The target is the phage gp6-like head-tail connector protein from Lactobacillales.

Target sequence: MDNYKLLELLKLKLGISTDLRDKFLKSLLSAVESEIENVLGITLDNNRTDHTHFIVDYAYHRYTNRESASIPRHLQWRMHNLALEAKEDEHVE

Starting nanobody, numbered sequentially along the chain: QVQLVESGGGLVQAGGSLRLSCAASGSISSNNSMGWYRQAPGKQRELVAAINSDGSTIYADSVKGRFTISRDNAKNTVYLQMNSLKPGDTAVYYCNLLDFRGNRVSAYWGQGTQVTVSS

Computed backbone of the complex, before any changes:
Amino acid sequence: MDNYKLLELLKLKLGISTDLRDKFLKSLLSAVESEIENVLGITLDNNRTDHTHFIVDYAYHRYTNRESASIPRHLQWRMHNLALEAKEDEHVE
Amino acid sequence: QVQLVESGGGLVQAGGSLRLSCAASGSISSNNSMGWYRQAPGKQRELVAAINSDGSTIYADSVKGRFTISRDNAKNTVYLQMNSLKPGDTAVYYCNLLDFRGNRVSAYWGQGTQVTVSS
């Protein structure tokens, strides 16, 4: 379940002040989270800022661009960095 | 519709070298990333190295300086040169392809190839 932080950040980035799109925006965030976890084979932590900011930026790109728009290279690079950094969580101690 | 065929795994002594290959076939966009993940028994699968279609690369810290990823874009084939192998590199190595089509990404996985490093 999305916390209010992700939805608030996405709405701020989109410039949306109404709550009328909240169900759709939450669904988009959930779909993006699932897509990234499946594609990278990682578990996203909503409490990590690098994870939450990536998910918001990826969702922003999907919302503002139709399916034909390419994923920017900086987001592709951030995907790889997320996959590398997820390994480090297994060695916290 | 996308098939990944790995080769090059095997048994090698510590300090030795292996070269992995993975050929992708099927309908793949020109904007893609290929790479290698590995999974040791009882551990989660982890990214080892990836290379984008533009040639840019990323490596896990544990393999930097020892492993080199490269690709042949015309053949959609990725290679992993593994030098100075350690027993800790023992794992099943999976070829991976990320196909970037429009605003979506799809992942494809090979069946895996065993690399065993004996001390």

All structures and binding outcomes here were predicted by computation, and none was measured.

The first design changed T to A at position 57 and I to K at position 58, both in CDR2, and predicted binding stayed about the same. Position 57 only grazed the target's W77 either way. The lysine kept the isoleucine's packing on target W77 and L84, but traded contact with H80 for packing and a hydrogen bond at N81. The starting sequence remained the parent.

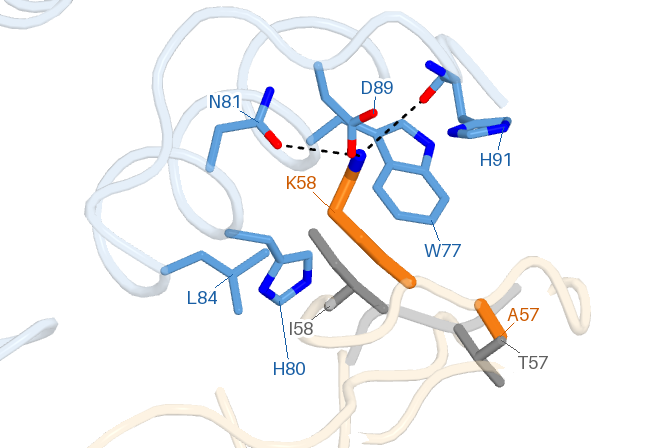
I to K at 58 and T to A at 57 near target W77, H80, N81 and L84, with old side chains gray, new ones orange and target residues blue. The close-ups each come from a single predicted structure, whose polar contacts are dashed; a bond that most other predictions lack is treated as absent in the text.

Changing V to T at position 105, in CDR3, made predicted binding stronger. Valine had rested against the target's E35 and V39. Threonine packed on V39 and M79, and its backbone hydrogen-bonded to E35 and Y58. Similar in shape to valine but carrying a hydroxyl, it also bonded to target Y58 through its side chain, which may have helped. This design became the parent.

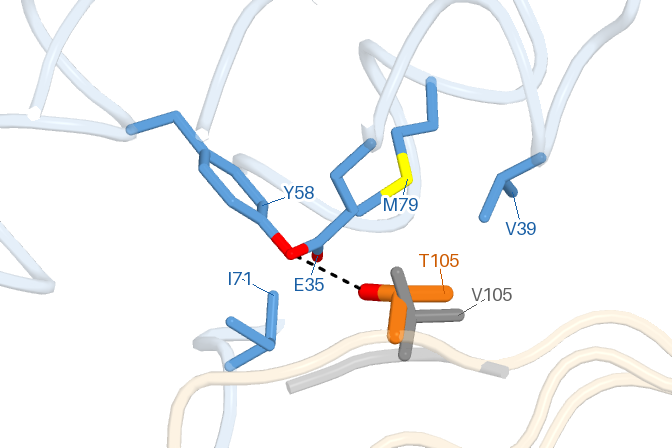
V to T at 105, with target E35, V39, Y58 and M79.

With S to Q at position 53 in CDR2 and R to E at position 104 in CDR3, the nanobody was far less likely to bind, by the model. In the parent, S53 had no consistent contact, and R104 lay against the target's R62 despite their like charges. Reversing the charge looked attractive on paper, but the variant could not be placed reliably, leaving the cause unknown. The parent was kept.

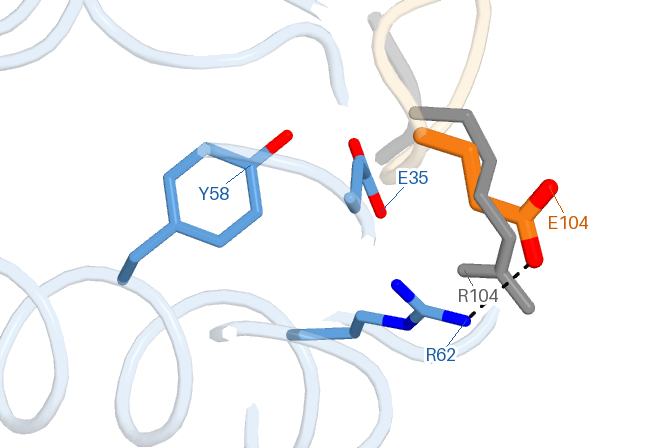
R to E at 104, with target E35, Y58 and R62.

The next design combined F to Y at position 100 with N to Q at position 103, both in CDR3, and computed binding fell sharply. F100 had packed on the target's I71, Q76 and M79, while N103 made backbone hydrogen bonds to R62 and A69. An added hydroxyl or a longer amide might have disturbed this fit, but no dependable structure emerged to tell. Neither change was retained.

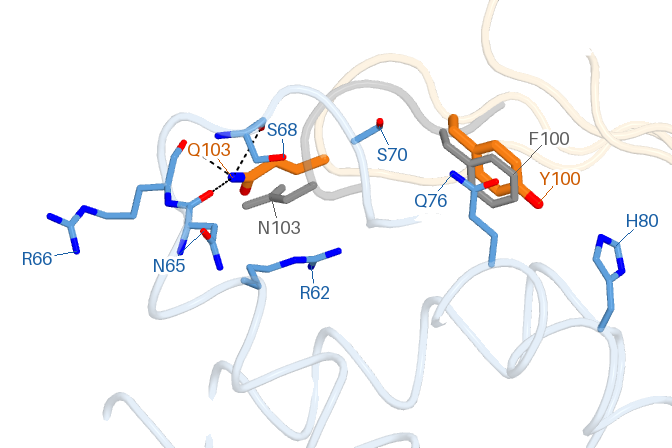
N to Q at 103 and F to Y at 100, with target R62, N65, S70 and Q76.

Pairing T to A at position 57 with T to I at position 105 was predicted to destabilize the complex. Position 57 again only brushed the target's W77. Isoleucine still packed on target V39 and M79 but lost the hydrogen bonding to Y58, and the binder's R104 left target R62. Either loss could have contributed, and the parent stood.

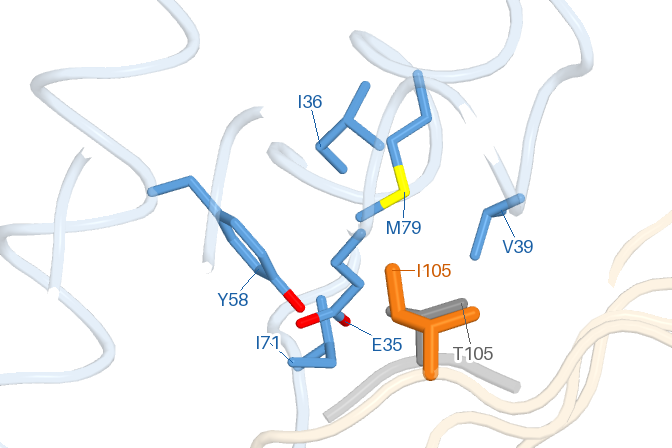
T to I at 105, with target E35, V39, Y58 and M79.

Predicted binding was stronger with I to K at position 58 and G to D at position 102. Lysine's long chain lay on the target's W77 and L84 and hydrogen-bonded to N81. In CDR3, position 102 moved its backbone pairing from target I71 to A69, while the binder's F100 paired with I71 and its N103 bonded to target H61. The gain could not be assigned to either change alone, and both entered the parent.

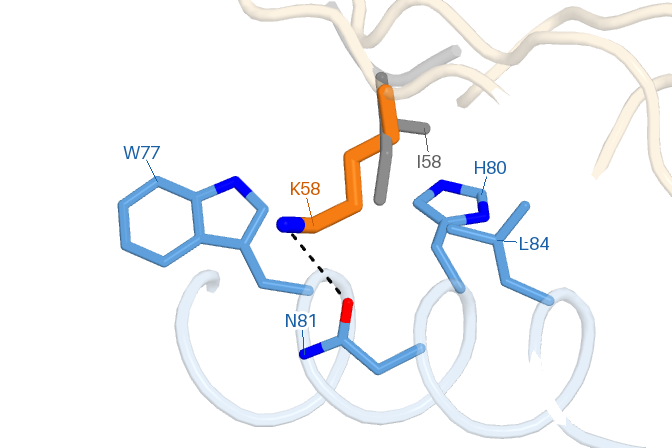
I to K at 58, with target W77, H80, N81 and L84.

L to I at position 98 and N to S at position 103, both in CDR3, made predicted binding much weaker. L98 had leaned on the target's V39, and N103 had hydrogen-bonded to H61 and the backbone of N65. Serine may have been too short for that role, but the model found no trustworthy arrangement for the pair. Both changes were dropped.

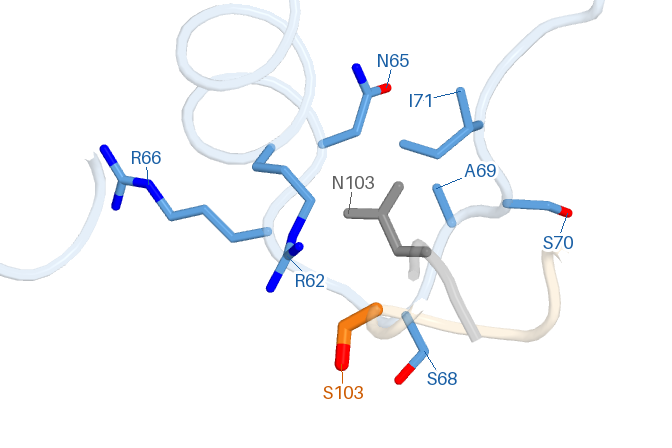
N to S at 103, with target R62, N65, R66 and S68.

Another design changed N to D at position 52, in CDR2, and T to I at position 105, and computed binding went far down. Position 52 exchanged a hydrogen bond to the target's H80 for a salt bridge with R73. Isoleucine packed on target Y58 where threonine had hydrogen-bonded, and the binder's N103 lost its backbone bond to target R62. A new salt bridge was thus no guarantee of improvement, and the parent stayed.

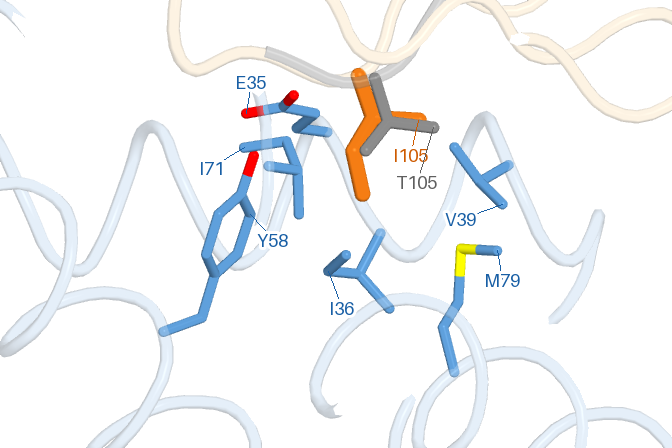
T to I at 105, with target E35, V39, Y58 and M79.

T to I at position 105, made alone, was predicted to destabilize the complex severely. Packing again replaced the side-chain hydrogen bond to the target's Y58. The binder's F100 and N103 also lost backbone bonds to target I71 and R62, respectively, suggesting that in this parent the larger side chain unsettled CDR3. Threonine was kept.

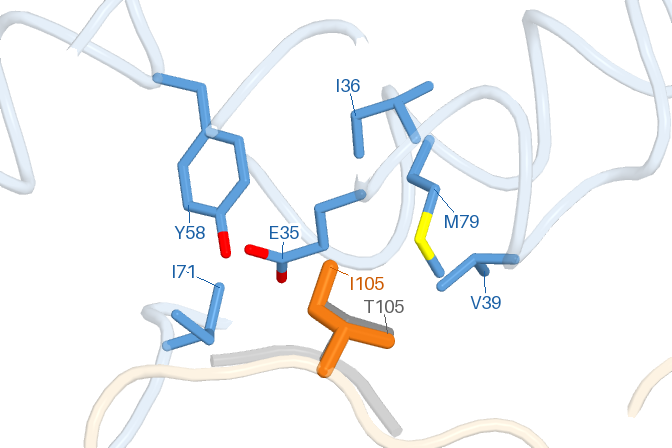
T to I at 105, with target V39, Y58, I71 and M79.

T to A at position 57, on its own, raised computed binding. Neither residue touched the target consistently, so the contacts did not explain the gain. The alanine was carried into the parent.

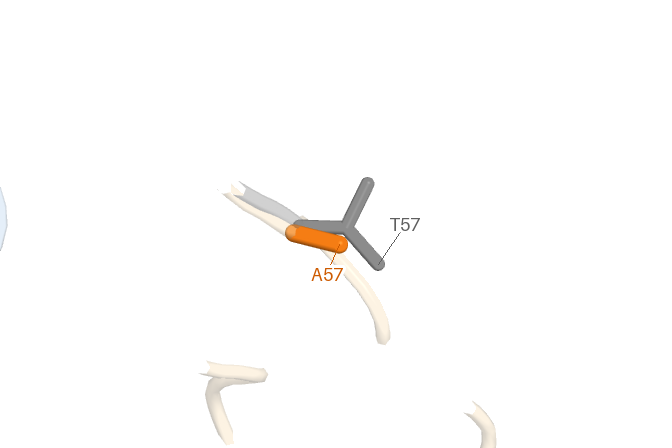
T to A at 57, with no target residue close enough to be drawn.

In this new parent, T to I at position 105 left the design far less likely to bind, by the model. Isoleucine packed on the target's E35, V39, Y58 and M79, but the hydrogen bond to Y58 disappeared, as did the backbone bond from binder F100 to target S70. Extra packing apparently did not compensate here, and the change was discarded.

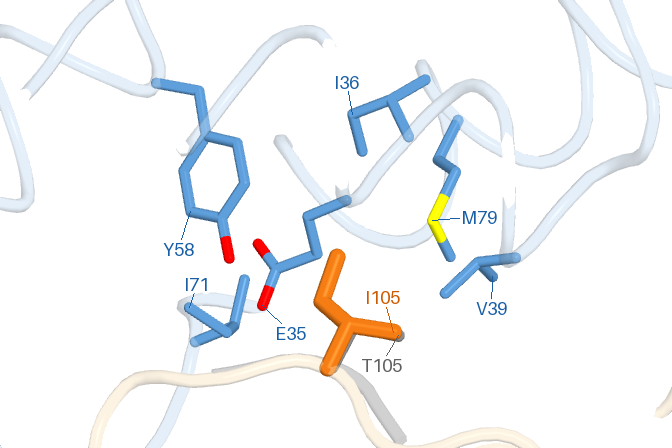
T to I at 105, with target E35, I36, V39 and Y58.

Predicted binding was much weaker after F to E at position 100 and R to K at position 104. The first change put a charge where a ring had packed on the target's I71, Q76 and M79, a plausibly costly swap. The second kept a positive charge where arginine had met target R62. No reliable complex was obtained and the effects could not be separated. The parent was unchanged.

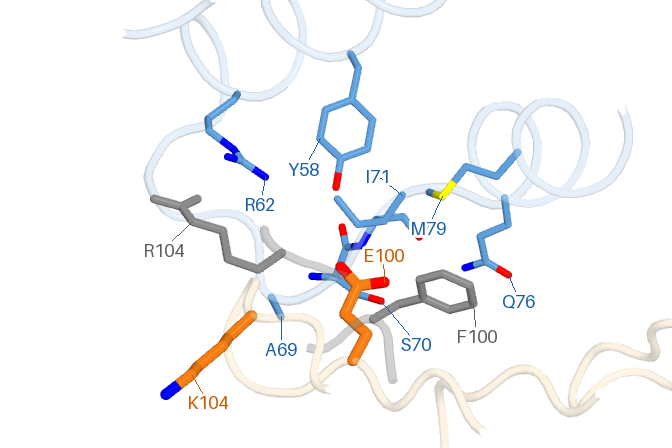
F to E at 100 and R to K at 104, laid onto the parent's pose, with target R62, I71, Q76 and M79.

L to Y at position 98, together with T to I at position 105, was predicted to stabilize the complex. Leucine had only skimmed the target's V39, L40 and H80. Tyrosine packed on V39, L40 and M79 and hydrogen-bonded to the V39 backbone. I105 packed on target V39, Y58 and M79, with backbone bonds to E35 and Y58, and the binder's N103 gained bonds to the backbone of target R62 and R66. Since isoleucine alone had fared poorly, tyrosine probably supplied the gain or let isoleucine fit, though it was never tried alone. Both joined the parent.

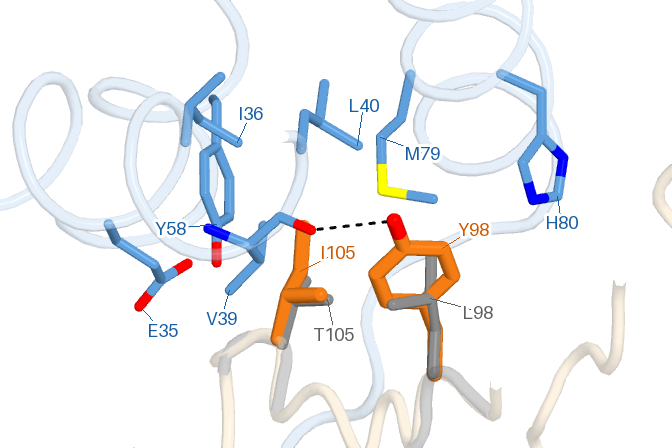
T to I at 105 and L to Y at 98, with target V39, L40, Y58 and M79.

Computed binding dropped steeply with Y to W at position 98 and F to S at position 100. Tryptophan kept the packing and reached the target's H80, but lost the bond to the V39 backbone. Serine bonded to the backbone of target I71 yet gave up the ring's packing on I71, Q76 and M79. Either loss could have mattered, and neither change was kept.

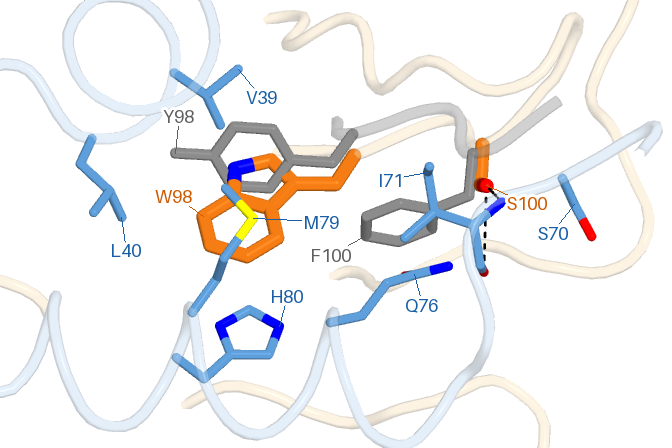
Y to W at 98 and F to S at 100, with target V39, L40, I71, Q76 and M79.

Changing N to D at position 31, in CDR1, and K to D at position 58 weakened predicted binding. N31 had hydrogen-bonded to the target's S70, Q76 and I71 backbone, whereas aspartate, lacking the amide's donor group, held only Q76. At binder position 58, the shorter side chain still touched target W77 but no longer N81 or L84. Both sites may have contributed, and the parent was retained.

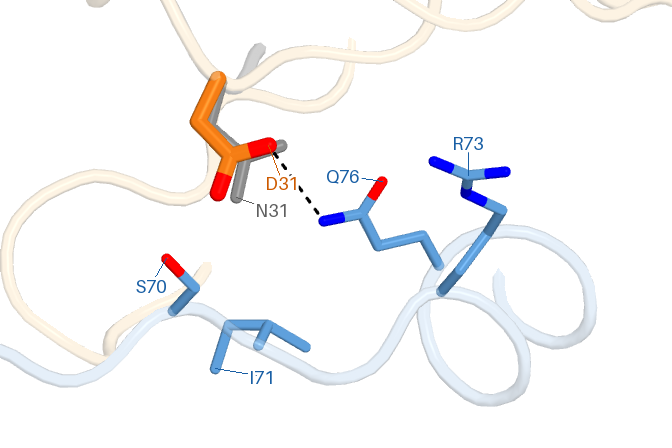
N to D at 31, with target S70, I71, R73 and Q76.

N to S at position 103, by itself, was predicted to destabilize the complex greatly. Asparagine had hydrogen-bonded to the target's H61 and to the backbone of R62, N65 and R66. Serine kept H61 and bonded to the A69 backbone, but its side chain missed the others, probably for lack of reach and of an amide. Asparagine stayed.

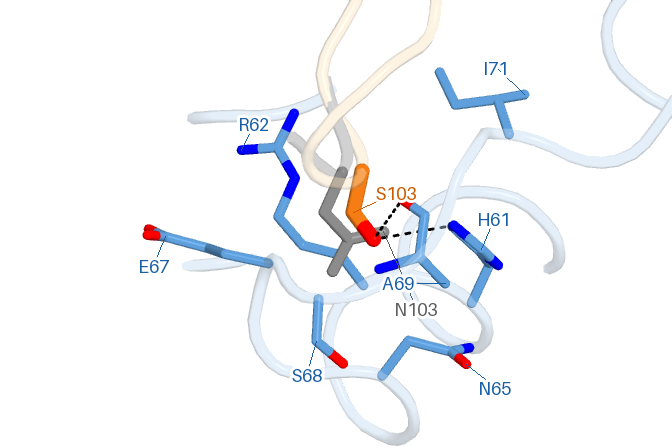
N to S at 103, with target H61, R62, N65 and A69.

With N to H at position 103, predicted binding was far weaker. Histidine packed on the target's A69 and made backbone bonds to Y58 and A69, but all of asparagine's side-chain hydrogen bonds were gone. A rigid ring seemed unable to reproduce the amide's geometry, and the parent was kept.

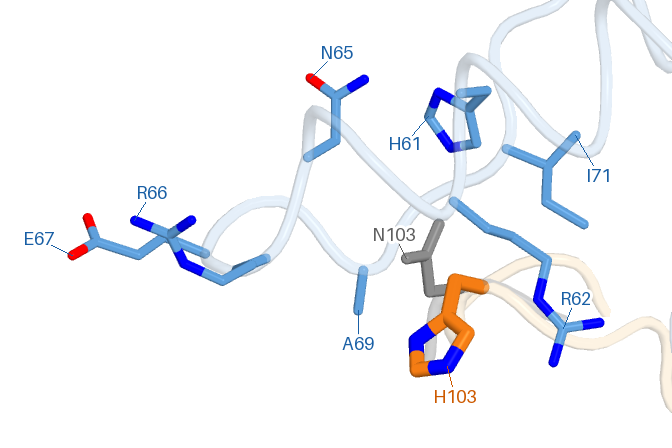
N to H at 103, with target H61, R62, N65, R66 and A69.

The best design overall carried A57, K58, Y98, D102 and I105. Its interface was modelled with confidence, and its predicted binding was far stronger than that of the starting nanobody.

Best design: QVQLVESGGGLVQAGGSLRLSCAASGSISSNNSMGWYRQAPGKQRELVAAINSDGSAKYADSVKGRFTISRDNAKNTVYLQMNSLKPGDTAVYYCNLYDFRDNRISAYWGQGTQVTVSS

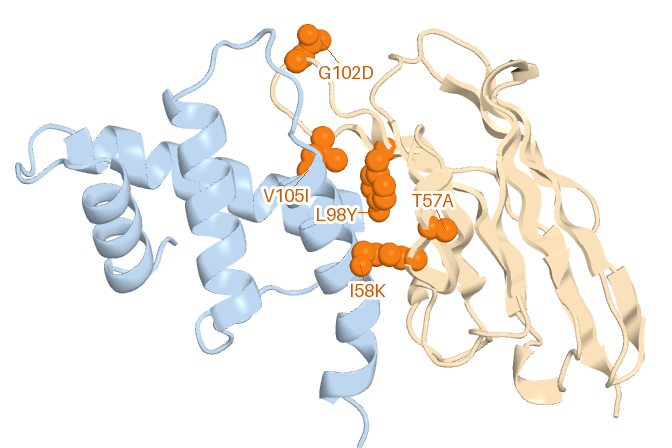
The whole final complex, with the target pale blue, the binder pale orange and the side chains that differ from the start as orange spheres.

Against this target, the predictions favor an interface carried largely by CDR3. Binder position 103 prefers asparagine, whose amide bonds to target H61 and the backbone from R62 into the adjoining loop. Position 100 appears to need a nonpolar ring against target I71, Q76 and M79, although it was never changed alone. Tyrosine at 98 offers both packing and a hydrogen bond at the target's V39, L40 and M79 patch. Position 105 suits threonine beside L98, and isoleucine was favored only beside Y98.

The favored design also uses N31 to bond to target S70 and Q76, D54 to form a salt bridge with target R73, and K58 to span target W77 and L84 while bonding to N81. Alanine is preferred at 57 for reasons the contacts leave open, and D102 was favored in company with K58. The predictions argue against serine or histidine at 103, isoleucine at 105 without its tyrosine partner and, less certainly, replacing F100 or placing aspartates at both 31 and 58.